# Substitutions in a nanobody designed against a cyanobacterial acetyltransferase

The target was a GCN5-related N-acetyltransferase from Cyanophyceae, or possibly one domain of it.

Target sequence: MLQVTYKTNLDNVDWHQMKSVLRADAFDNGRSHAQLKKSFENSYATCIAYADNQIIGTARVLSDGVCNAYIVDVWTLTIYRRQGIARTMMQIILEKLKGQHVYLTQVASYLFTAQDRLMANS

Starting nanobody, numbered sequentially along the chain: QVQLQESGGGLVQPGGSLRLSCIASGRTEGVFLMGWFRQVPGKERTFVSGIILEIGSTYYVNSVKGRFTISRDRAKNTVYLQMNSLKPEDTAVYYCAALDVDDQEVYWGQGTQVTVSS

Co-folded model of the target and the binder:
Amino acid sequence: MLQVTYKTNLDNVDWHQMKSVLRADAFDNGRSHAQLKKSFENSYATCIAYADNQIIGTARVLSDGVCNAYIVDVWTLTIYRRQGIARTMMQIILEKLKGQHVYLTQVASYLFTAQDRLMANS
Amino acid sequence: QVQLQESGGGLVQPGGSLRLSCIASGRTEGVFLMGWFRQVPGKERTFVSGIILEIGSTYYVNSVKGRFTISRDRAKNTVYLQMNSLKPEDTAVYYCAALDVDDQEVYWGQGTQVTVSS
Repeated sequence: MLQVTYKTNLDNVDWHQMKSVLRADAFDNGRSHAQLKKSFENSYATCIAYADNQIIGTARVLSDGVCNAYIVDVWTLTIYRRQGIARTMMQIILEKLKGQHVYLTQVASYLFTAQDRLMANS
Repeated sequence: QVQLQESGGGLVQPGGSLRLSCIASGRTEGVFLMGWFRQVPGKERTFVSGIILEIGSTYYVNSVKGRFTISRDRAKNTVYLQMNSLKPEDTAVYYCAALDVDDQEVYWGQGTQVTVSS
């Protein structure tokens, strides 16, 4: 039985571990652990998935809480994919976004705005 | 893997209507978002409409707002695009797309031709 813990606060997050696991999983965009911490702390909502003490998934939201919400940094560690972890993080996040217009933007995804399709592929 | 199959394209006169369907099959448990893109020969594929399957939130490019409606039937793993008041500039191949958030992949259908001409 896979035991995954989902936390929506940032208490006791190991930002060095987050940087290391994102880099090892080829999901790193060059942010330092301090920049990752700042990104998550400035988010309207966050969700971090853990297996024991290991960070295995992230999602965070950019929003003013009123109109538009952008879900970003959606990631699941490759060996834990296809187990519903990202879907669960999305469900948790969506409960905090009721009443807002929701957008999902990923570097590798071309869904949901015309602007994503106009950018260079790859 | 997720497989997508579109249907419902065709030839129609300006002002006419078409309804596109897209059925998702395979391992669909992680499919979070579905939608439609379109492509005119020689140009890049562009966004048309999308829907978040769990909550039903819908999205449209400005040029189709008020004319196109996306909807879903969760029981059939199907999304629909009702296209009304069609214009010649809507002529394109329409592709269904699905975002699976568990494997972080976008899956594409084979496309269905929509032609709007006199």

All structures and changes in binding were predicted computationally, and none was checked by experiment.

Trial 1. Carrying Ile52→Tyr/Leu99→Phe/Asp103→Ser/Tyr107→Glu, the binder was predicted to bind more weakly than the starting design, which served as the first reference. Originally, Ile52 and Leu99 had packed against target Val102 and Leu104, respectively, while Asp103 formed a salt bridge and Tyr107 a hydrogen bond with target Arg82. The variant could not be placed reliably, so the loss could not be traced to any one substitution.

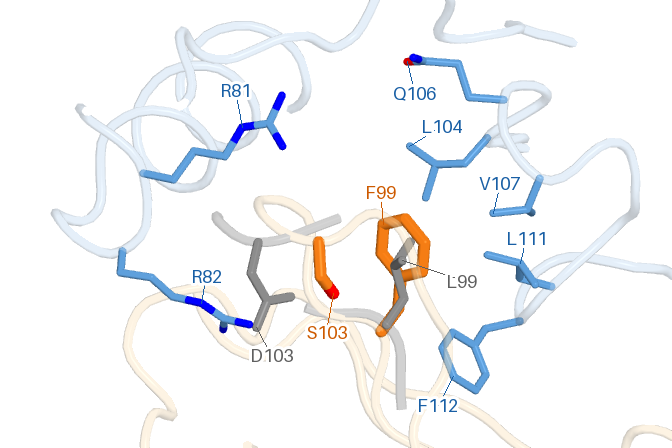
Leu99→Phe and Asp103→Ser near target Arg82, Leu104 and Leu111, with old side chains in gray, new ones in orange and target residues in blue. Throughout, dashed lines are the polar contacts of just the one model drawn; the text goes by what most predictions agree on, which may be fewer bonds.

Trial 2. With Glu54→Gln/Asp102→Leu in place, modelled engagement of the target was worse than for the reference. Glu54 had only grazed target Arg87 and Gln91, but Asp102 had hydrogen-bonded to the backbone of target Gly84, Ala86 and Arg87, where a loop enters a helix. A leucine side chain cannot make such bonds, which made it the likelier cause, although no dependable model of the complex emerged.

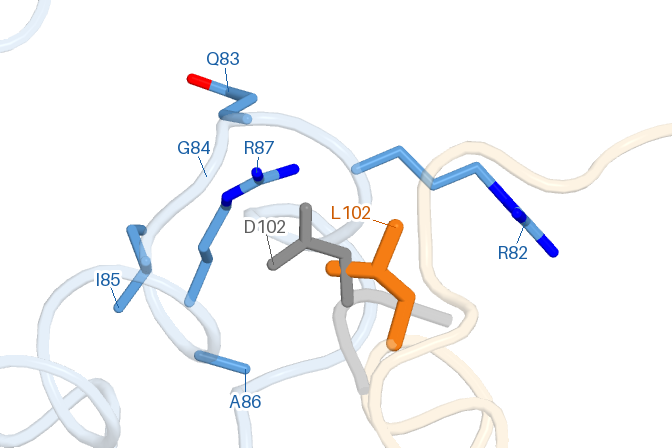
Asp102→Leu beside target residues Arg82 to Arg87.

Trial 3. The predicted effect of Ser57→Gln was to strengthen binding. Ser57, in CDR2, had made no lasting contact. The longer glutamine lay against target His101 and Val102 and hydrogen-bonded to the Val102 backbone, suggesting that it could reach a strand that serine could not. The binder also shifted, bringing its Leu99 against target Tyr110. This variant became the reference.

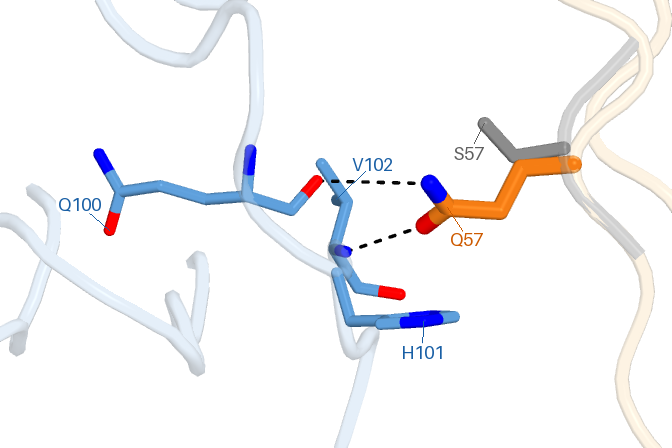
Ser57→Gln with target Gln100, His101 and Val102.

Trial 4. Carrying Glu29→Leu, the binder formed a predicted interaction that roughly matched that of the reference. This CDR1 position hydrogen-bonded to target Arg87 through its own backbone both before and after the substitution, which probably explained why the side chain mattered little here. The reference was kept.

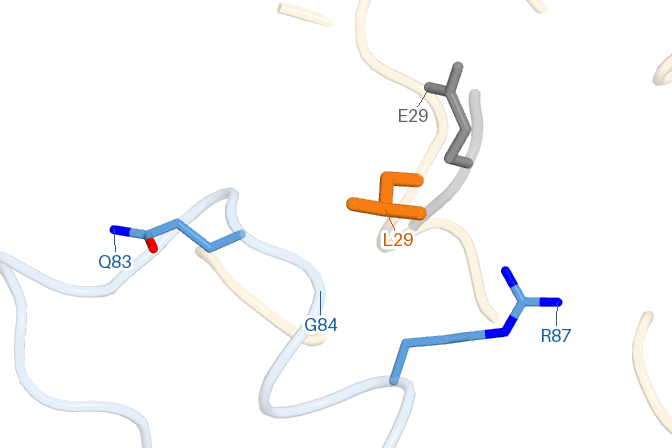
Glu29→Leu near target Gln83, Gly84 and Arg87.

Trial 5. With Arg27→Ser in place, the target was predicted to be engaged about as well as by the reference. Arg27 had sat close to the similarly charged target Arg82, whereas serine made no persistent contact. The binder moved, and its Leu99 met target Phe112. Removing the apparent repulsion brought no clear benefit, and Arg27 stayed.

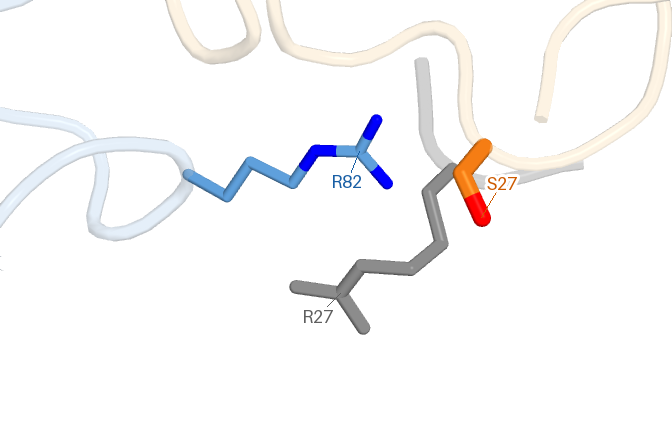
Arg27→Ser and target Arg82.

Trial 6. The computed effect of Phe32→Trp/Leu99→Arg was to weaken binding greatly. Phe32 had rested on a hydrophobic patch formed by target Met90, Leu94 and Leu104, and Leu99 on target Tyr110. The variant had no trustworthy placement. Tryptophan may have crowded the patch, or arginine may have put a charge into nonpolar surroundings, but the two effects were not separated.

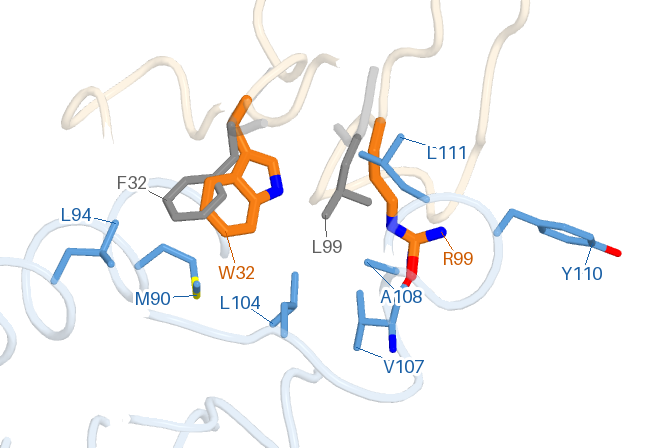
Phe32→Trp and Leu99→Arg among target Met90, Leu94, Leu104 and Tyr110.

Trial 7. Carrying Asp102→Tyr, the binder was expected to hold the target more weakly than the reference did. Asp102, in CDR3, had touched target Gly84 and hydrogen-bonded to the backbone of target Ala86 and Arg87. With tyrosine, the binding geometry was uncertain. Together with trial 2, this suggested that the site preferred a small carboxylate, which suits the exposed backbone amides at the start of a helix.

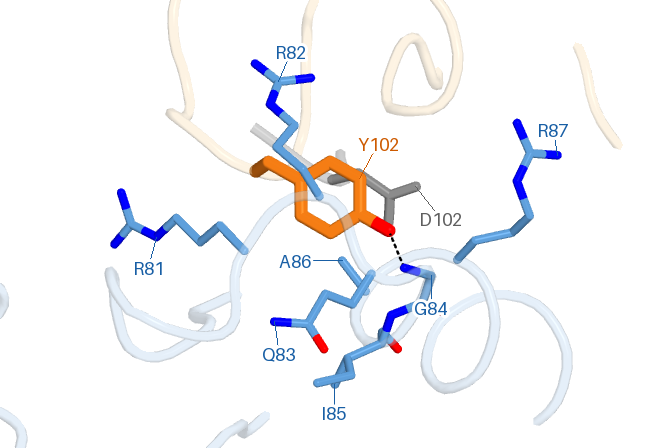
Asp102→Tyr beside target residues Arg81 to Arg87.

Trial 8. With Ile52→Leu/Ile55→Gly/Gln57→Ser/Gln104→Phe in place, predicted engagement was poorer than for the reference. Ile52 and Ile55 had packed against target Val102 and Leu94, respectively, and Gln104 had contacted target Trp75, Thr76, Arg81 and Tyr110. No reliable complex was obtained. Reversing the gain of trial 3 and removing the Ile55 side chain were plausible contributors, though neither was isolated here.

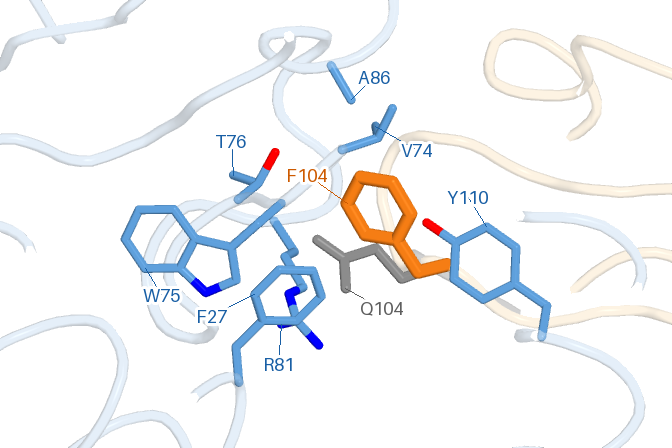
Gln104→Phe, with the variant overlaid on the reference pose, near target Val74, Trp75, Thr76 and Arg81.

Trial 9. The modelled effect of Gln104→Tyr was to leave binding essentially unchanged. Like glutamine, tyrosine lay against target Trp75 and Arg81 and hydrogen-bonded to the backbone of target Thr76. It added packing on target Phe27 and Val74 and further backbone hydrogen bonds, but both it and binder Leu99 lost contact with target Tyr110. These changes may have offset one another, and the reference stood.

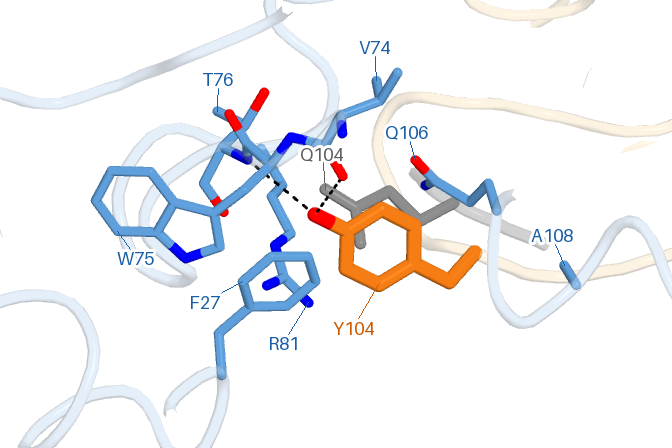
Gln104→Tyr with target Phe27, Val74, Trp75, Thr76 and Arg81.

Trial 10. Carrying Gly50→Tyr/Val101→Ile, the binder formed a far stronger predicted interaction than the reference. Gly50 had made no stable contact, whereas tyrosine packed against target Phe112. Val101 had touched only target Ala86, and isoleucine also reached target Val74 and Arg87. Binder Phe47, in the framework, gained contacts with target Phe112 and Asp116. Both larger side chains appeared to fill vacant space, although their shares of the gain were unknown. The pair was carried forward in the new reference.

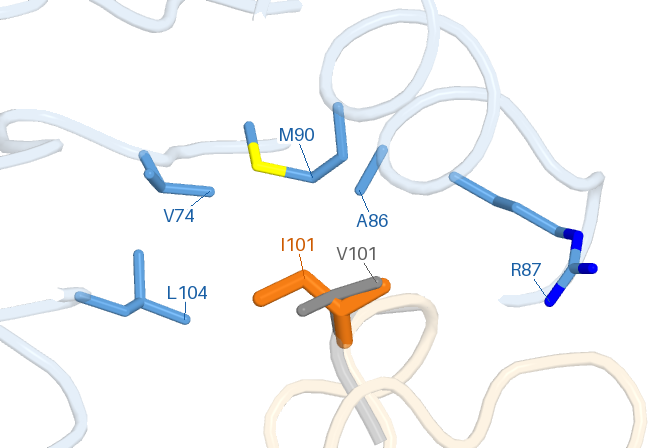
Val101→Ile among target Val74, Ala86, Arg87, Met90 and Leu104.

Trial 11. With Glu29→Asn/Tyr50→Phe/Tyr59→Phe/Ile101→Leu in place, the target was predicted to be engaged far less well than by the reference. Phe59, lacking a hydroxyl, lost the hydrogen bond from Tyr59 to the backbone of target Val102. Leu101 touched target Met90 instead of Val74, Ala86 and Arg87, and Phe50 moved from target Phe112 to Leu111. Asn29 lost the backbone bond to target Arg87, and framework contacts fell away as the binder shifted. Chemically modest changes thus appeared to disrupt the fit when combined.

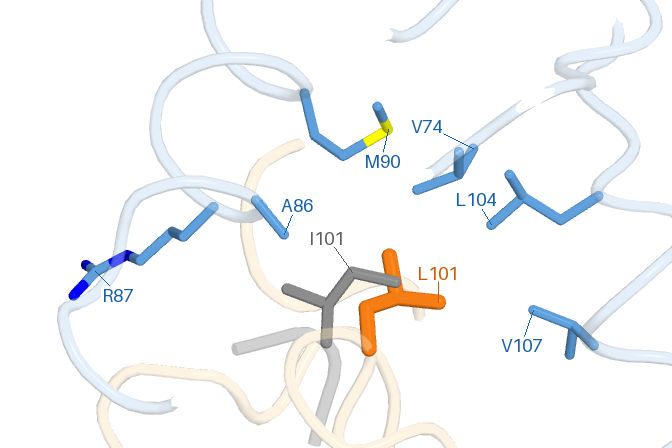
Ile101→Leu with target Val74, Ala86, Arg87 and Met90.

Trial 12. The predicted effect of Glu29→Ile was to leave binding about as it was. Isoleucine preserved the backbone hydrogen bond to target Arg87 and added packing against that residue, while binder Phe47 lost its contacts with target Asp116. As in trial 4, the position tolerated a hydrophobic side chain without clear gain, and the reference was retained.

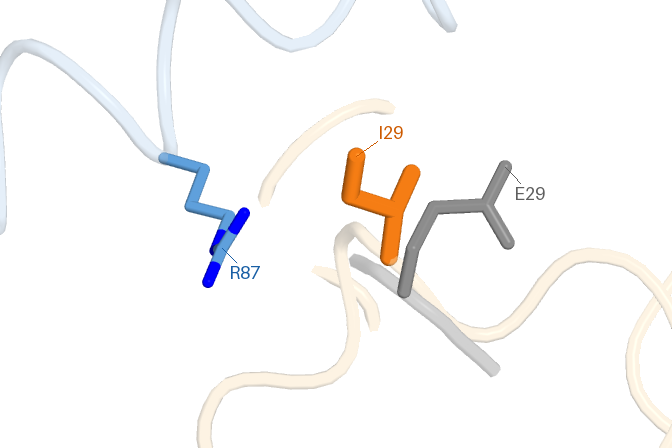
Glu29→Ile and target Arg87.

Trial 13. Carrying Glu29→Ile/Gln104→Phe, the binder approximately matched the reference in predicted binding. In a shifted pose, Ile29 packed against target Arg82 and Gly84 instead of bonding to Arg87. Phe104 gave up the glutamine's hydrogen bond to target Arg81 and settled against target Val74, Leu104 and Gln106. Binder Glu54 gained a hydrogen bond to target Gln91, but binder Phe47 left target Phe112 and Asp116. The exchange seemed balanced, and the pair was not adopted.

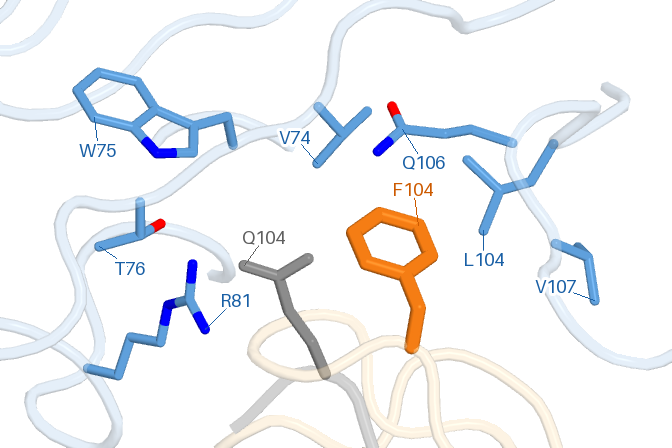
Gln104→Phe near target Val74, Arg81, Leu104 and Gln106.

Trial 14. With Tyr59→Asp/Asp103→Glu in place, computed engagement was worse than for the reference. Glu103 maintained the salt bridge with target Arg82. Asp59, however, only brushed target His101, losing both the tyrosine's hydrogen bond to the target Val102 backbone and its packing on target Tyr103. The shorter side chain at position 59 was therefore the more probable cause.

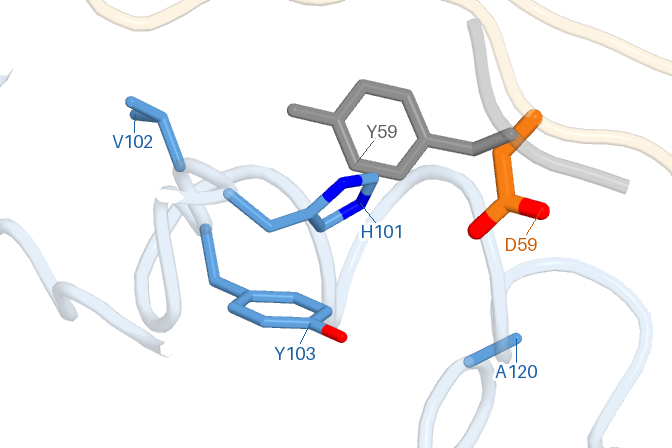
Tyr59→Asp beside target His101, Val102 and Tyr103.

Trial 15. The expected effect of Tyr59→Trp was to weaken binding. Tryptophan packed against target His101 and Tyr103 but did not hydrogen-bond to the target Val102 backbone. The binder shifted, and its Phe37 and Phe47 lost target Phe112. Phenylalanine, aspartate and tryptophan had now all failed to make this bond, suggesting that the position needed tyrosine's combination of ring and hydroxyl.

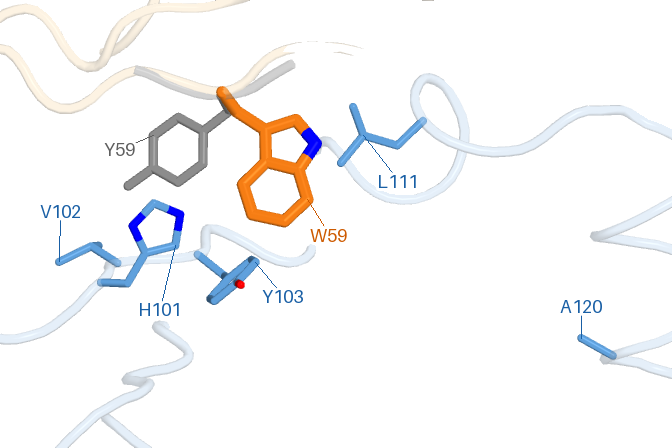
Tyr59→Trp beside target His101, Val102 and Tyr103.

Trial 16. Carrying Gln104→Phe, the binder formed a weaker predicted interaction than the reference. The ring packed against target Val74, Trp75 and Arg81 but could not replace the glutamine's hydrogen bond to Arg81. Binder Phe47 also lost its backbone bond to target Asp116 as the pose changed. Unlike in trial 13, the ring did not reach target Leu104 and Gln106, so its value apparently depended on the accompanying substitutions and the pose.

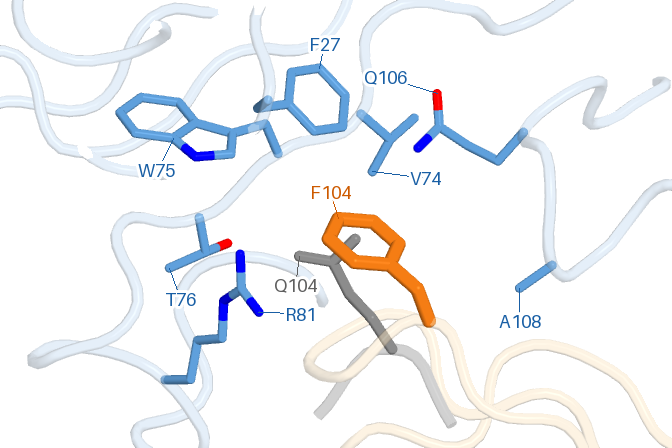
Gln104→Phe with target Phe27, Val74, Trp75 and Arg81.

Trial 17. With Glu29→Ile/Gly30→Ser/Glu54→Met/Gln104→Phe in place, the target was predicted to be engaged better than by the reference. The binder shifted, and Ile29 and Phe104 made the same contacts as in trial 13. Ser30 only skimmed target Arg82, where glycine had made no regular contact. Glu54 had scarcely reached target Gln91 and Leu94, whereas methionine packed along the helix against target Arg87, Met90, Gln91 and Leu94. Binder Asp100 gained a salt bridge with target Arg82, although binder Phe37 and Phe47 lost target Phe112. Comparison with trial 13 pointed to the additions at positions 30 and 54, with Met54 the likelier contributor. All four substitutions were kept.

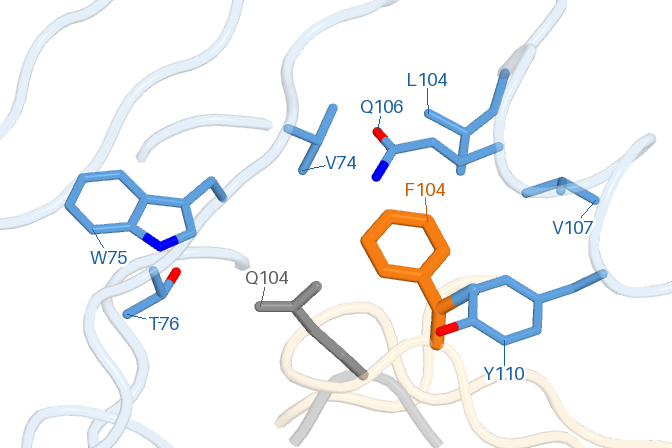
Gln104→Phe among target Val74, Leu104, Gln106 and Tyr110.

The design from trial 17 was the best overall, with a confidently modelled interface and far stronger predicted binding than the starting nanobody. It carried Glu29→Ile/Gly30→Ser/Gly50→Tyr/Glu54→Met/Ser57→Gln/Val101→Ile/Gln104→Phe.

Final sequence: QVQLQESGGGLVQPGGSLRLSCIASGRTISVFLMGWFRQVPGKERTFVSYIILMIGQTYYVNSVKGRFTISRDRAKNTVYLQMNSLKPEDTAVYYCAALDIDDFEVYWGQGTQVTVSS

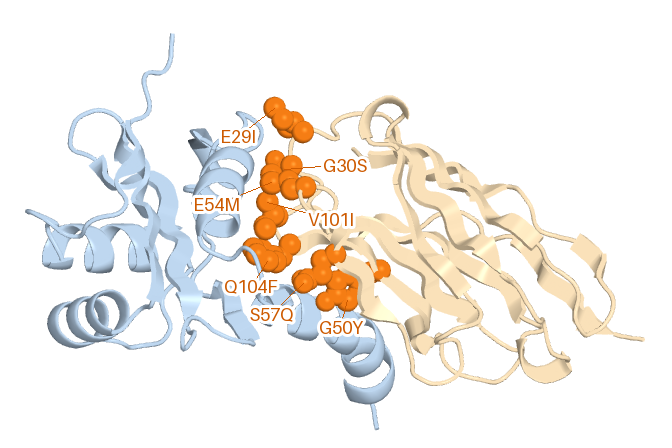
The final complex, with the target in pale blue, the binder in pale orange and side chains that differ from the start as orange spheres.

The predictions favored hydrophobic coverage of target Val74, Ala86, Met90, Leu94, Val102 and Leu104, provided by binder Phe32, Ile52, Met54, Ile55 and Ile101. Along the target strand around Val102, they favored side chains able to reach and hydrogen-bond to the backbone, namely Gln57 and Tyr59. Near target Arg82 they favored acidic residues: Asp100 and Asp103 formed salt bridges, and Asp102 supplied hydrogen bonds, in the final pose to target Thr76, Arg81 and Arg82. Tyr50 arrived with the large gain of trial 10, but had no steady contact in the final model.

Binder positions 27 and 29 tolerated the single substitutions tried, whereas Phe104 was acceptable only in combination, when it packed against target Leu104 and Gln106. The predictions argued against bulky replacements for Asp102, against giving up the hydrogen bond of Tyr59, and against combining a larger ring at position 32 with a charge at position 99.